The target is the RlpA-like protein double-psi beta-barrel domain-containing protein from Bradyrhizobium, or possibly one domain of it.

Target sequence: MRAQTTLFFSMACFSFSAFSVAHAESGLASYYGYGKAGKGELTCAHRTRPFGSVLKVSYSGRTIQCRVNDRGPFIRGRIVDLSVPAARALGMMSAGVVRVSVE

Starting minibinder sequence: DLEEEFFANARRLLKIAKSAKLSSEDGGVVFEATDITVSEISAEIKKLKPGIYRLEFYDKNGKHLPRTLTFEVIKQ

The predicted pose of the binder on its target:
């Protein structure tokens, strides 16, 4: 007699673990003069997100997406540098340095 | 540690770059050099006034590598 079987493990673990992910990081954004991509491409520098990943950057009710193609900035309090096209699309050019959230 | 991250990135780029240029945020060139080492870059950075700077890298054909490291020098 032994029934068996089964177990269900439901562990759900999706534990995410955590990840965090979820939440946007908040900090200062600036933009770097010109460079690459010519006009129009929305790109950004970030200290750790993988190259090629796309960040959603929000400022003052606007959100844009930029592709990470560079590292930095290495400045305390700053979390992202935008290409000029990205900064223009976000509406932050005249302010220069603004607080954003990045997800 | 931002300084450690900066130098780790600079060291990786110097494995493939032929030259580097350091400039102030306003665009003034502080130095350009070929075959420069991380130690030499560190020594030059120690001479800078506080401010924001950019380090750019170029290949052997003079083409800008698509990486620019922006960093800040703090007074103390």
């Amino acid at each position: 007699m032994r029934a068996q079987t089964t177990l269900f493990f439901s562990m759900a673990c999706f534990s995410f673990s955590a990840f965090s992910v979820a939440h946007a990081e908040s900090g200062l954004a600036s933009y770097y003069g010109y460079g690459k991509a010519g006009k129009g491409e929305l790109t950004c520098a970030h200290r750790t997100r993988p190259f090629g990943s796309v960040l959603k950057v929000s400022y003052s009710g606007r959100t844009i997406q930029c592709r990470v193609n560079d590292r930095g900035p290495f400045i305390r309090g700053r979390i992202v540098d935008l290409s000029v096209p990205a900064a223009r699309a976000l509406g932050m050019m005249s302010a220069g340095v603004v607080r954003v959230s990045v997800e | 540690d931002l300084e450690e991250e900066f130098f780790a990135n600079a060291r990786r780029l110097l494995k493939i770059a032929k030259s580097a240029k350091l400039s102030s945020e306003d665009g003034g060139v502080v130095f350009e050099a070929t075959d420069i080492t991380v130690s030499e870059i560190s020594a030059e950075i120690k001479k800078l006034k506080p401010g924001i700077y950019r380090l750019e890298f170029y290949d052997k054909n003079g083409k800008h590598l698509p990486r620019t490291l922006t960093f800040e020098v703090i007074k103390q």

Every structure and every effect on binding described here is a computer prediction, not a measurement.

The first design carries Glu5Pro/Arg67Tyr/Leu69Phe/Phe71Tyr, and its predicted effect on binding is strongly negative, with no dependable bound structure. In the starting binder, Glu5 in the first helix forms a salt bridge with target Arg47 and rests against target Phe74. On the fourth strand, Arg67 lies against the target's Phe51 and Asp70, Leu69 meets its Phe74, and Phe71 only grazes that ring. Proline removes a charge and tends to disrupt helices, so it is a plausible culprit, though the four edits cannot be separated. The starting binder remains the baseline, the best design so far.

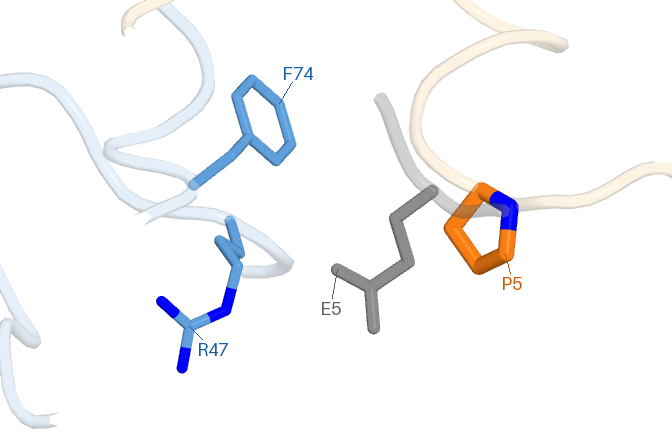
Glu5Pro overlaid on the baseline pose near target Arg47 and Phe74, with the old side chain in gray, the new one in orange and target residues in blue. Throughout, dashed lines are the polar contacts of just the one model drawn; the discussion ignores those that don't recur across predictions.

With Glu5Asp alone, the binder is predicted to hold the target far more loosely, and its placement becomes uncertain. Aspartate keeps the negative charge but is one carbon shorter and less suited to a helix. It may struggle to reach target Arg47 while also lying against target Phe74. Charge alone is evidently not enough here, and Glu5 stays.

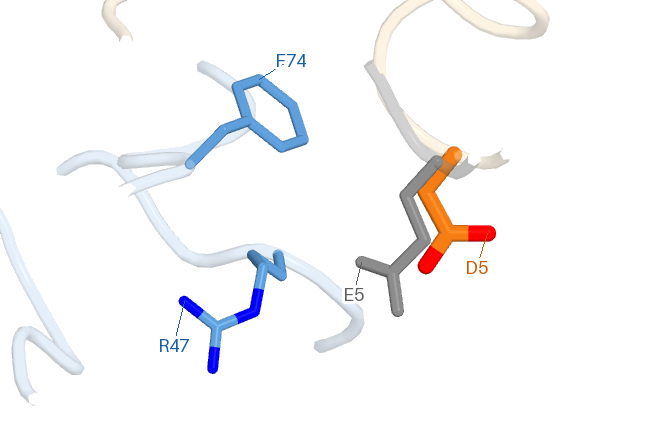
Glu5Asp overlaid on the baseline pose, beside target Arg47 and Phe74.

The binder with Leu2Val/Phe6Trp/Phe71Asn/Glu72Gln is expected to bind much less avidly than the baseline, and it finds no clear seat on the target. Leu2, in the first helix, normally nestles among the target's Arg47, Phe74, Ile75 and Arg76, while Phe6 presses on the same Phe74. Valine shortens one of these hydrophobic contacts and tryptophan enlarges the other, which could spoil a close fit. On the strand, Phe71 loses its ring and Glu72, whose backbone pairs with target Phe74, loses its charge. Any of these could contribute.

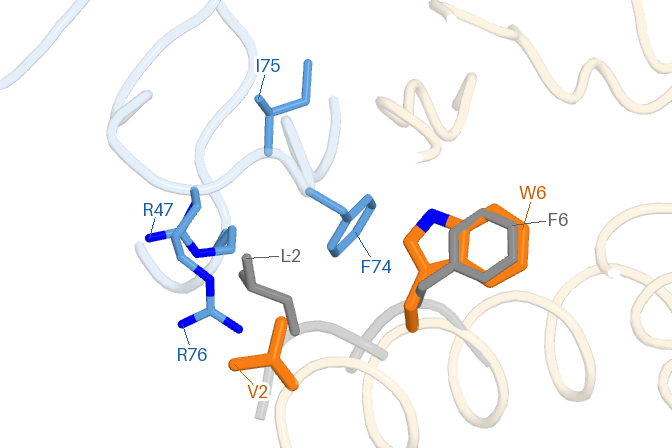
Leu2Val and Phe6Trp overlaid on the baseline pose, with target Arg47, Phe74, Ile75 and Arg76.

Next comes His64Phe, predicted to bind much more tightly than the baseline. His64 sits in a binder loop and has no lasting contact with the target, and the phenylalanine only brushes target Gly35. So light a touch does not explain so large a gain. The more hydrophobic ring might settle the loop at the edge of the interface, but that is conjecture. This design becomes the baseline.

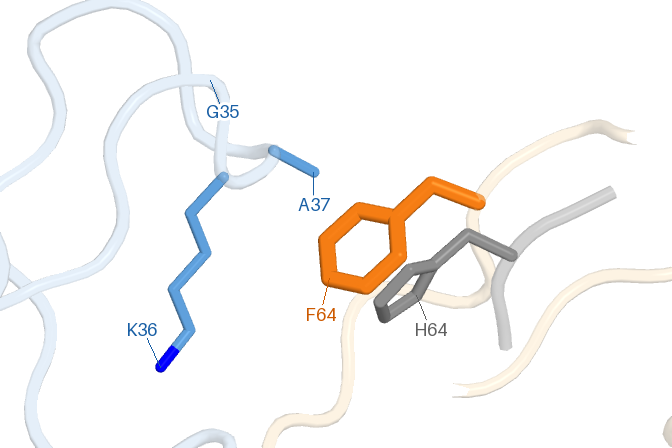
His64Phe beside target Gly35, Lys36 and Ala37.

In the Leu2Phe/Glu25Tyr/Phe64Gln/Arg67Glu design, modelled recognition of the target is far poorer, and the complex cannot be placed with confidence. The baseline's Arg67 forms a salt bridge with target Asp70, so glutamate would put two negative charges together. The design also gives up the newly gained Phe64 and puts a bulkier ring in place of Leu2. Glu25, in a loop, has no regular target contact to lose. With several plausible causes, none can be singled out.

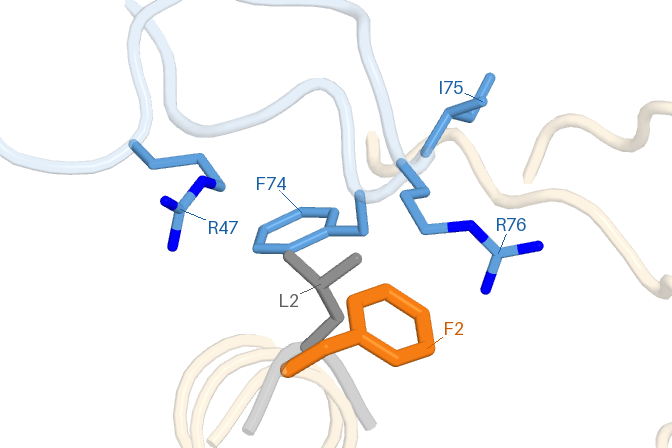
Leu2Phe overlaid on the baseline pose, among target Arg47, Phe74, Ile75 and Arg76.

It seems that Phe6Val/Arg54Lys/Pro66Ala/Phe71Ser is highly unfavorable to predicted binding, again leaving no reliable pose. Two aromatic rings near target Phe74 give way to small side chains. On the third strand, Arg54 lies against target Tyr32, and lysine keeps its charge but lacks the flat guanidinium group that suits an aromatic neighbor. Pro66, in a loop, only skims the target. The lost rings may matter most, but this design cannot show it.

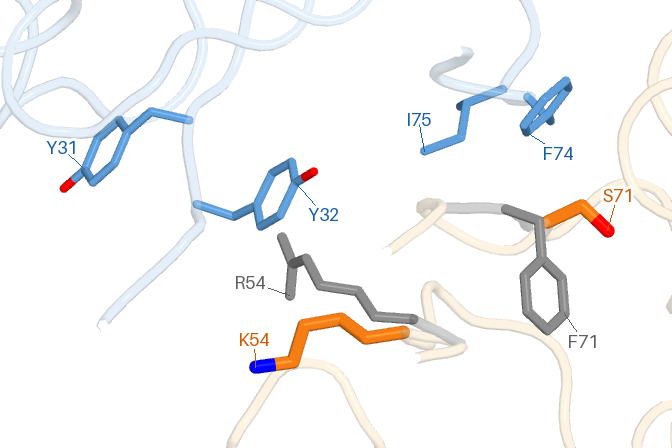
Phe71Ser and Arg54Lys overlaid on the baseline pose, with target Tyr31, Tyr32, Phe74 and Ile75.

The computed effect of Phe71Trp on binding is strongly negative. The binder's Phe71 makes only glancing contact with the target's Phe74 and Ile75, whereas tryptophan settles against Phe74, and binder Phe64 gains a contact with target Tyr34. These added contacts do not explain the loss. Perhaps the larger ring strains the binder's own packing. More contact need not mean a better design, and Phe71 stays.

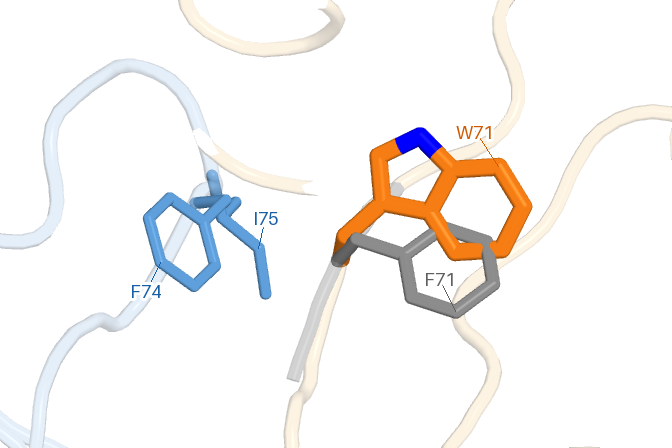
Phe71Trp next to target Phe74 and Ile75.

Once Phe6Leu is introduced, the binder is expected to grip the target far more weakly, with no well-defined bound position. Leucine is hydrophobic and comfortable in a helix, but it cannot offer target Phe74 the broad, flat face of a ring. Because this edit stands alone, it is good evidence that the size and shape of binder Phe6 matter.

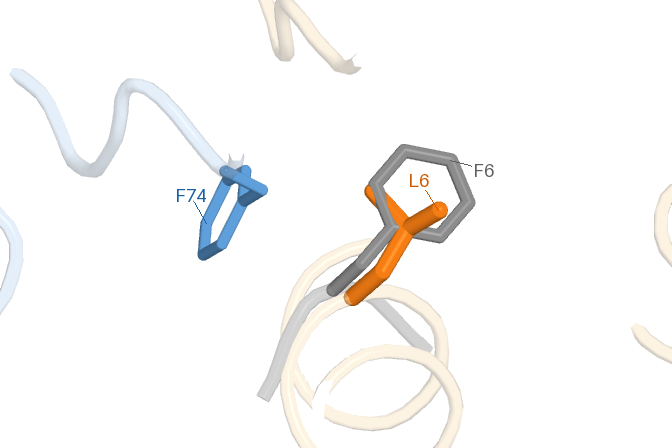
Phe6Leu overlaid on the baseline pose, beside target Phe74.

The binder with Glu5Phe should, by prediction, bind much less avidly than the baseline. The new ring contacts the target's Thr48 and Phe74, and binder Phe71 also closes on Phe74, but the salt bridge to target Arg47 is gone. Elsewhere, the binder's Arg54 and Thr68 both lose contact with target Tyr32. Extra hydrophobic packing apparently cannot repay the lost charge pair and the disturbance across the interface.

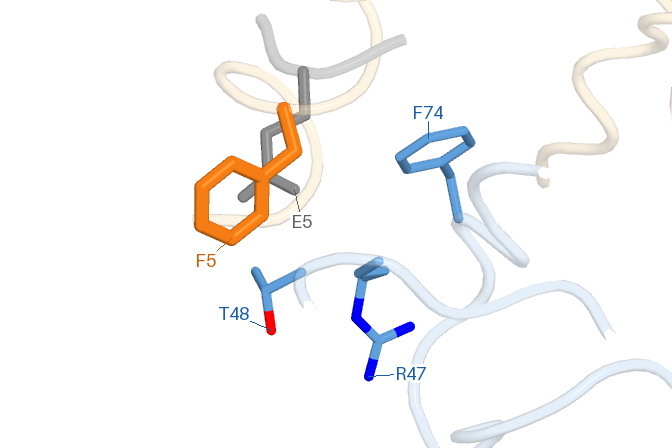
Glu5Phe with target Arg47, Thr48 and Phe74.

For Ala20Ile/Pro66Gly/Thr68Val, the prediction is tighter binding than the baseline. On the fourth strand, valine keeps both of Thr68's interactions, packing against target Tyr32 and hydrogen bonding through its backbone to target Asp70. It has nearly the same shape as threonine, with a methyl replacing the hydroxyl, which may better suit the tyrosine ring. Gly66 still skims target Asp70 but loses proline's faint contacts with target Lys36 and Asn69. Position 20, on the first strand, makes no steady target contact either way. The credit belongs to the set, and all three edits enter the baseline.

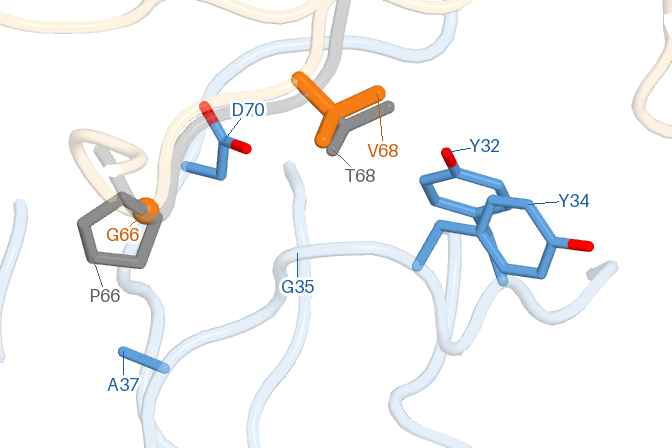
Thr68Val and Pro66Gly with target Tyr32, Tyr34, Gly35, Ala37 and Asp70.

In the Arg12Glu design, predicted recognition is far poorer than in the baseline, and no trustworthy pose emerges. Arg12 sits in the first helix without any stable contact with the target, so the contacts offer no explanation for the effect of this charge reversal. The baseline is unchanged.

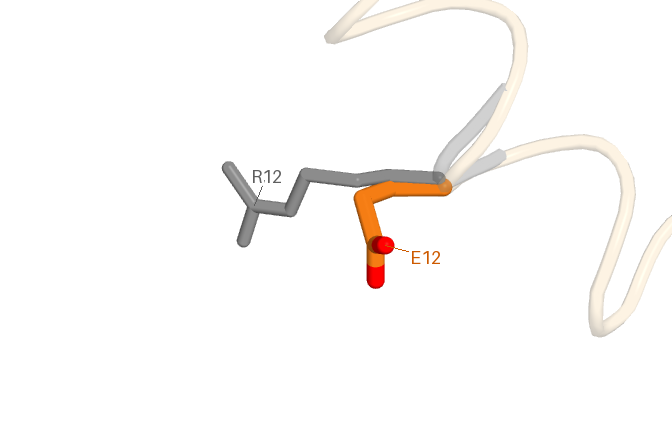
Arg12Glu overlaid on the baseline pose, with no target residue near enough to be drawn.

The combination Phe7Tyr/Asn9Ala/Arg12Glu/Pro50Ser appears favorable to binding in the prediction. Only position 9, in the first helix, contacts the target: asparagine lies against its Arg71 and Phe74, while alanine keeps only Arg71. Binder Leu69 now reaches target Arg71 too, and binder Glu72 recovers the backbone hydrogen bond to target Phe74 seen in the starting design. A small, helix-friendly alanine may let the surfaces settle together, though it is not tested alone. Arg12Glu, so costly by itself, is tolerated in this company, so its effect seems to depend on context. All four edits are carried forward.

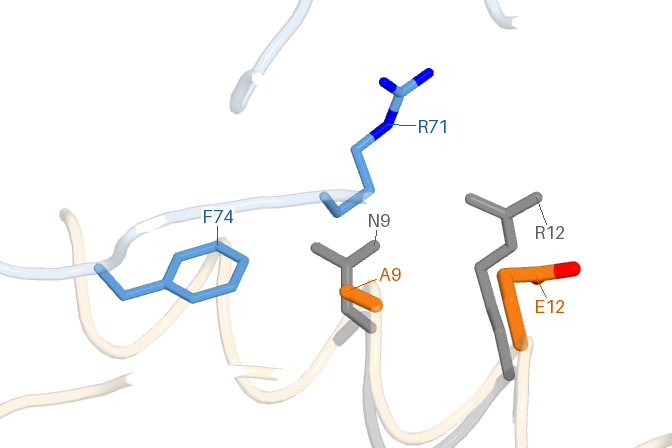
Asn9Ala and Arg12Glu, shown with target Arg71 and Phe74.

The modelled effect of Arg54Gln/Glu56Asp/Arg67Phe/Phe71Pro is strongly negative, and the binder's position is left unresolved. In the baseline, Glu56 on the third strand hydrogen bonds to target Tyr32 and lies against target Tyr34, while Arg54 also rests on Tyr32. Both are shortened here. Phe67 cannot form a salt bridge with target Asp70, and proline at binder position 71 probably distorts the fourth strand. Any or all of these could be responsible.

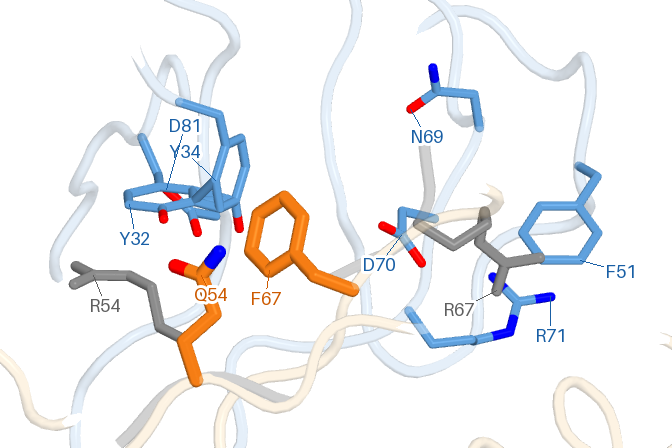
Arg67Phe and Arg54Gln overlaid on the baseline pose, with target Tyr32, Tyr34, Phe51, Asn69, Asp70, Arg71 and Asp81.

With Ala9Val/Ile45Thr/Arg67Asn in place, the binder is predicted to bind more loosely. Val9 keeps the contact with target Arg71 and adds one with target Phe74, while position 45, in the second helix, stays out of steady contact. Asn67 hydrogen bonds to target Asp70, replacing arginine's salt bridge and packing. That weaker pairing is a reasonable suspect, although valine also suits a helix less well than alanine. The edits are dropped.

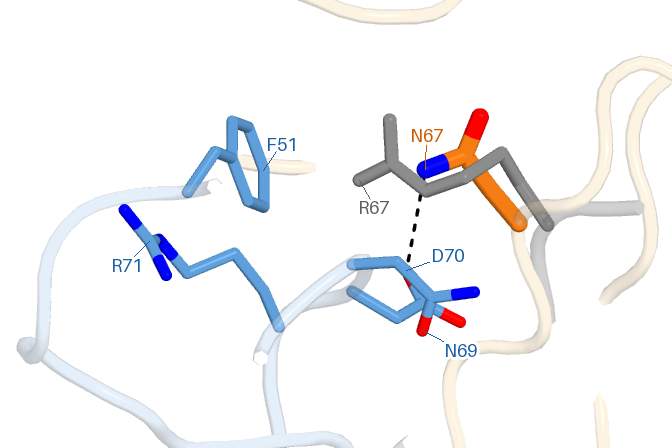
Arg67Asn with target Phe51, Asn69, Asp70 and Arg71.

The binder with Leu2Gln/Arg54Lys/Glu72Trp/Ile74Val is expected to bind far less avidly than the baseline and has no convincing docked structure. Glutamine brings a polar group to the site Leu2 fills beside target Phe74 and Ile75. Tryptophan adds bulk where Glu72 pairs with the target's backbone and touches its Ile75, and lysine again replaces the arginine on target Tyr32. The binder's own Ile74 only brushes target Arg76. Losing Leu2's hydrophobic fit may be part of the cause.

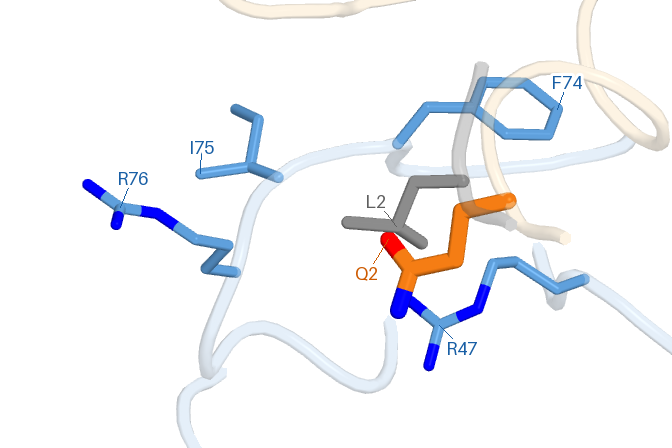
Leu2Gln overlaid on the baseline pose, among target Arg47, Phe74, Ile75 and Arg76.

Glu5Gly/Arg54Tyr/Val68Asp/Thr70Ser comes out as probably looser than the baseline in the prediction. Gly5 loses the salt bridge to target Arg47 and hardly reaches target Phe74, although binder Ala9 now contacts that ring. Tyr54 still rests on target Tyr32. Asp68 keeps valine's contacts and adds a hydrogen bond to Tyr32, but brings its negative charge close to target Asp70. Binder Ser70 keeps the backbone pairing with target Phe74 and gains a hydrogen bond to target Asp81. The new bonds seem insufficient to offset the lost salt bridge and the repulsion, so the baseline stands.

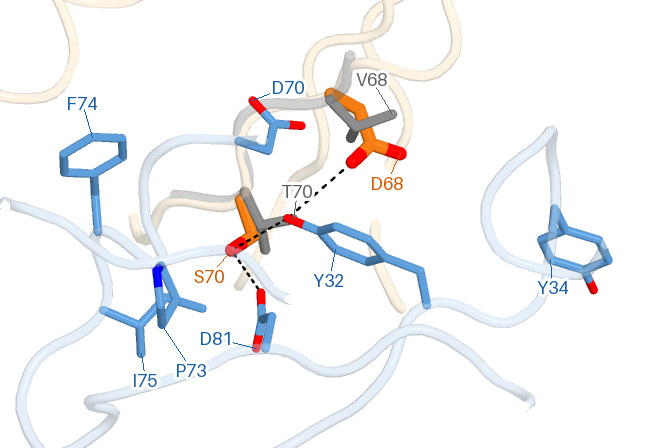
Val68Asp and Thr70Ser with target Tyr32, Tyr34, Asp70, Pro73, Phe74, Ile75 and Asp81.

The best design overall carries Phe7Tyr/Asn9Ala/Arg12Glu/Ala20Ile/Pro50Ser/His64Phe/Pro66Gly/Thr68Val. It is predicted to bind far better than the starting binder, with a confidently modelled interface.

Final sequence: DLEEEFYAAARELLKIAKSIKLSSEDGGVVFEATDITVSEISAEIKKLKSGIYRLEFYDKNGKFLGRVLTFEVIKQ

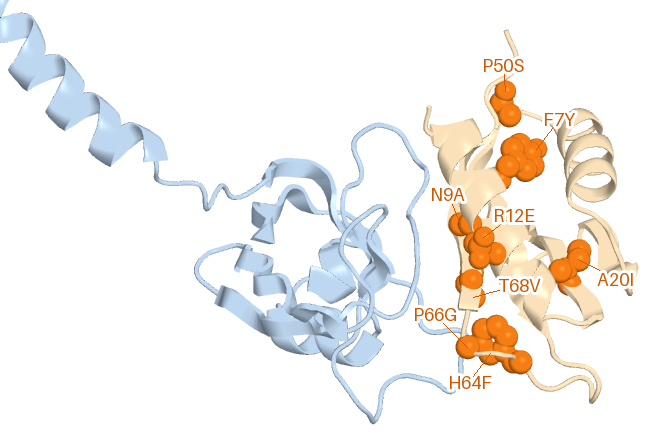
The final complex, with the target in pale blue, the binder in pale orange and side chains that differ from the start as orange spheres.

The predictions favor a binder that surrounds target Phe74 with a helix and a strand. The helix supplies hydrophobic Leu2, aromatic Phe6 and a full-length Glu5 that reaches target Arg47, with small Ala9 against target Arg71. The strand supplies Leu69 and backbone hydrogen bonds from Thr70 and Glu72, while nearby Ile52 covers target Ile75. Around target Tyr32 and Asp70, the favored binder residues are Arg54 for packing, Glu56 for a hydrogen bond, uncharged Val68 and positively charged Arg67. Phenylalanine is also favored at binder position 64, despite its slight contact.

Single edits argue against aspartate or phenylalanine at binder position 5, leucine at 6 and tryptophan at 71. Combined edits suggest, less firmly, avoiding negative charge near target Asp70, replacements for Leu2 or Arg67, and proline within the contacting helix or strand. Overall, the predictions favor preserving the central contacts and making modest changes around them.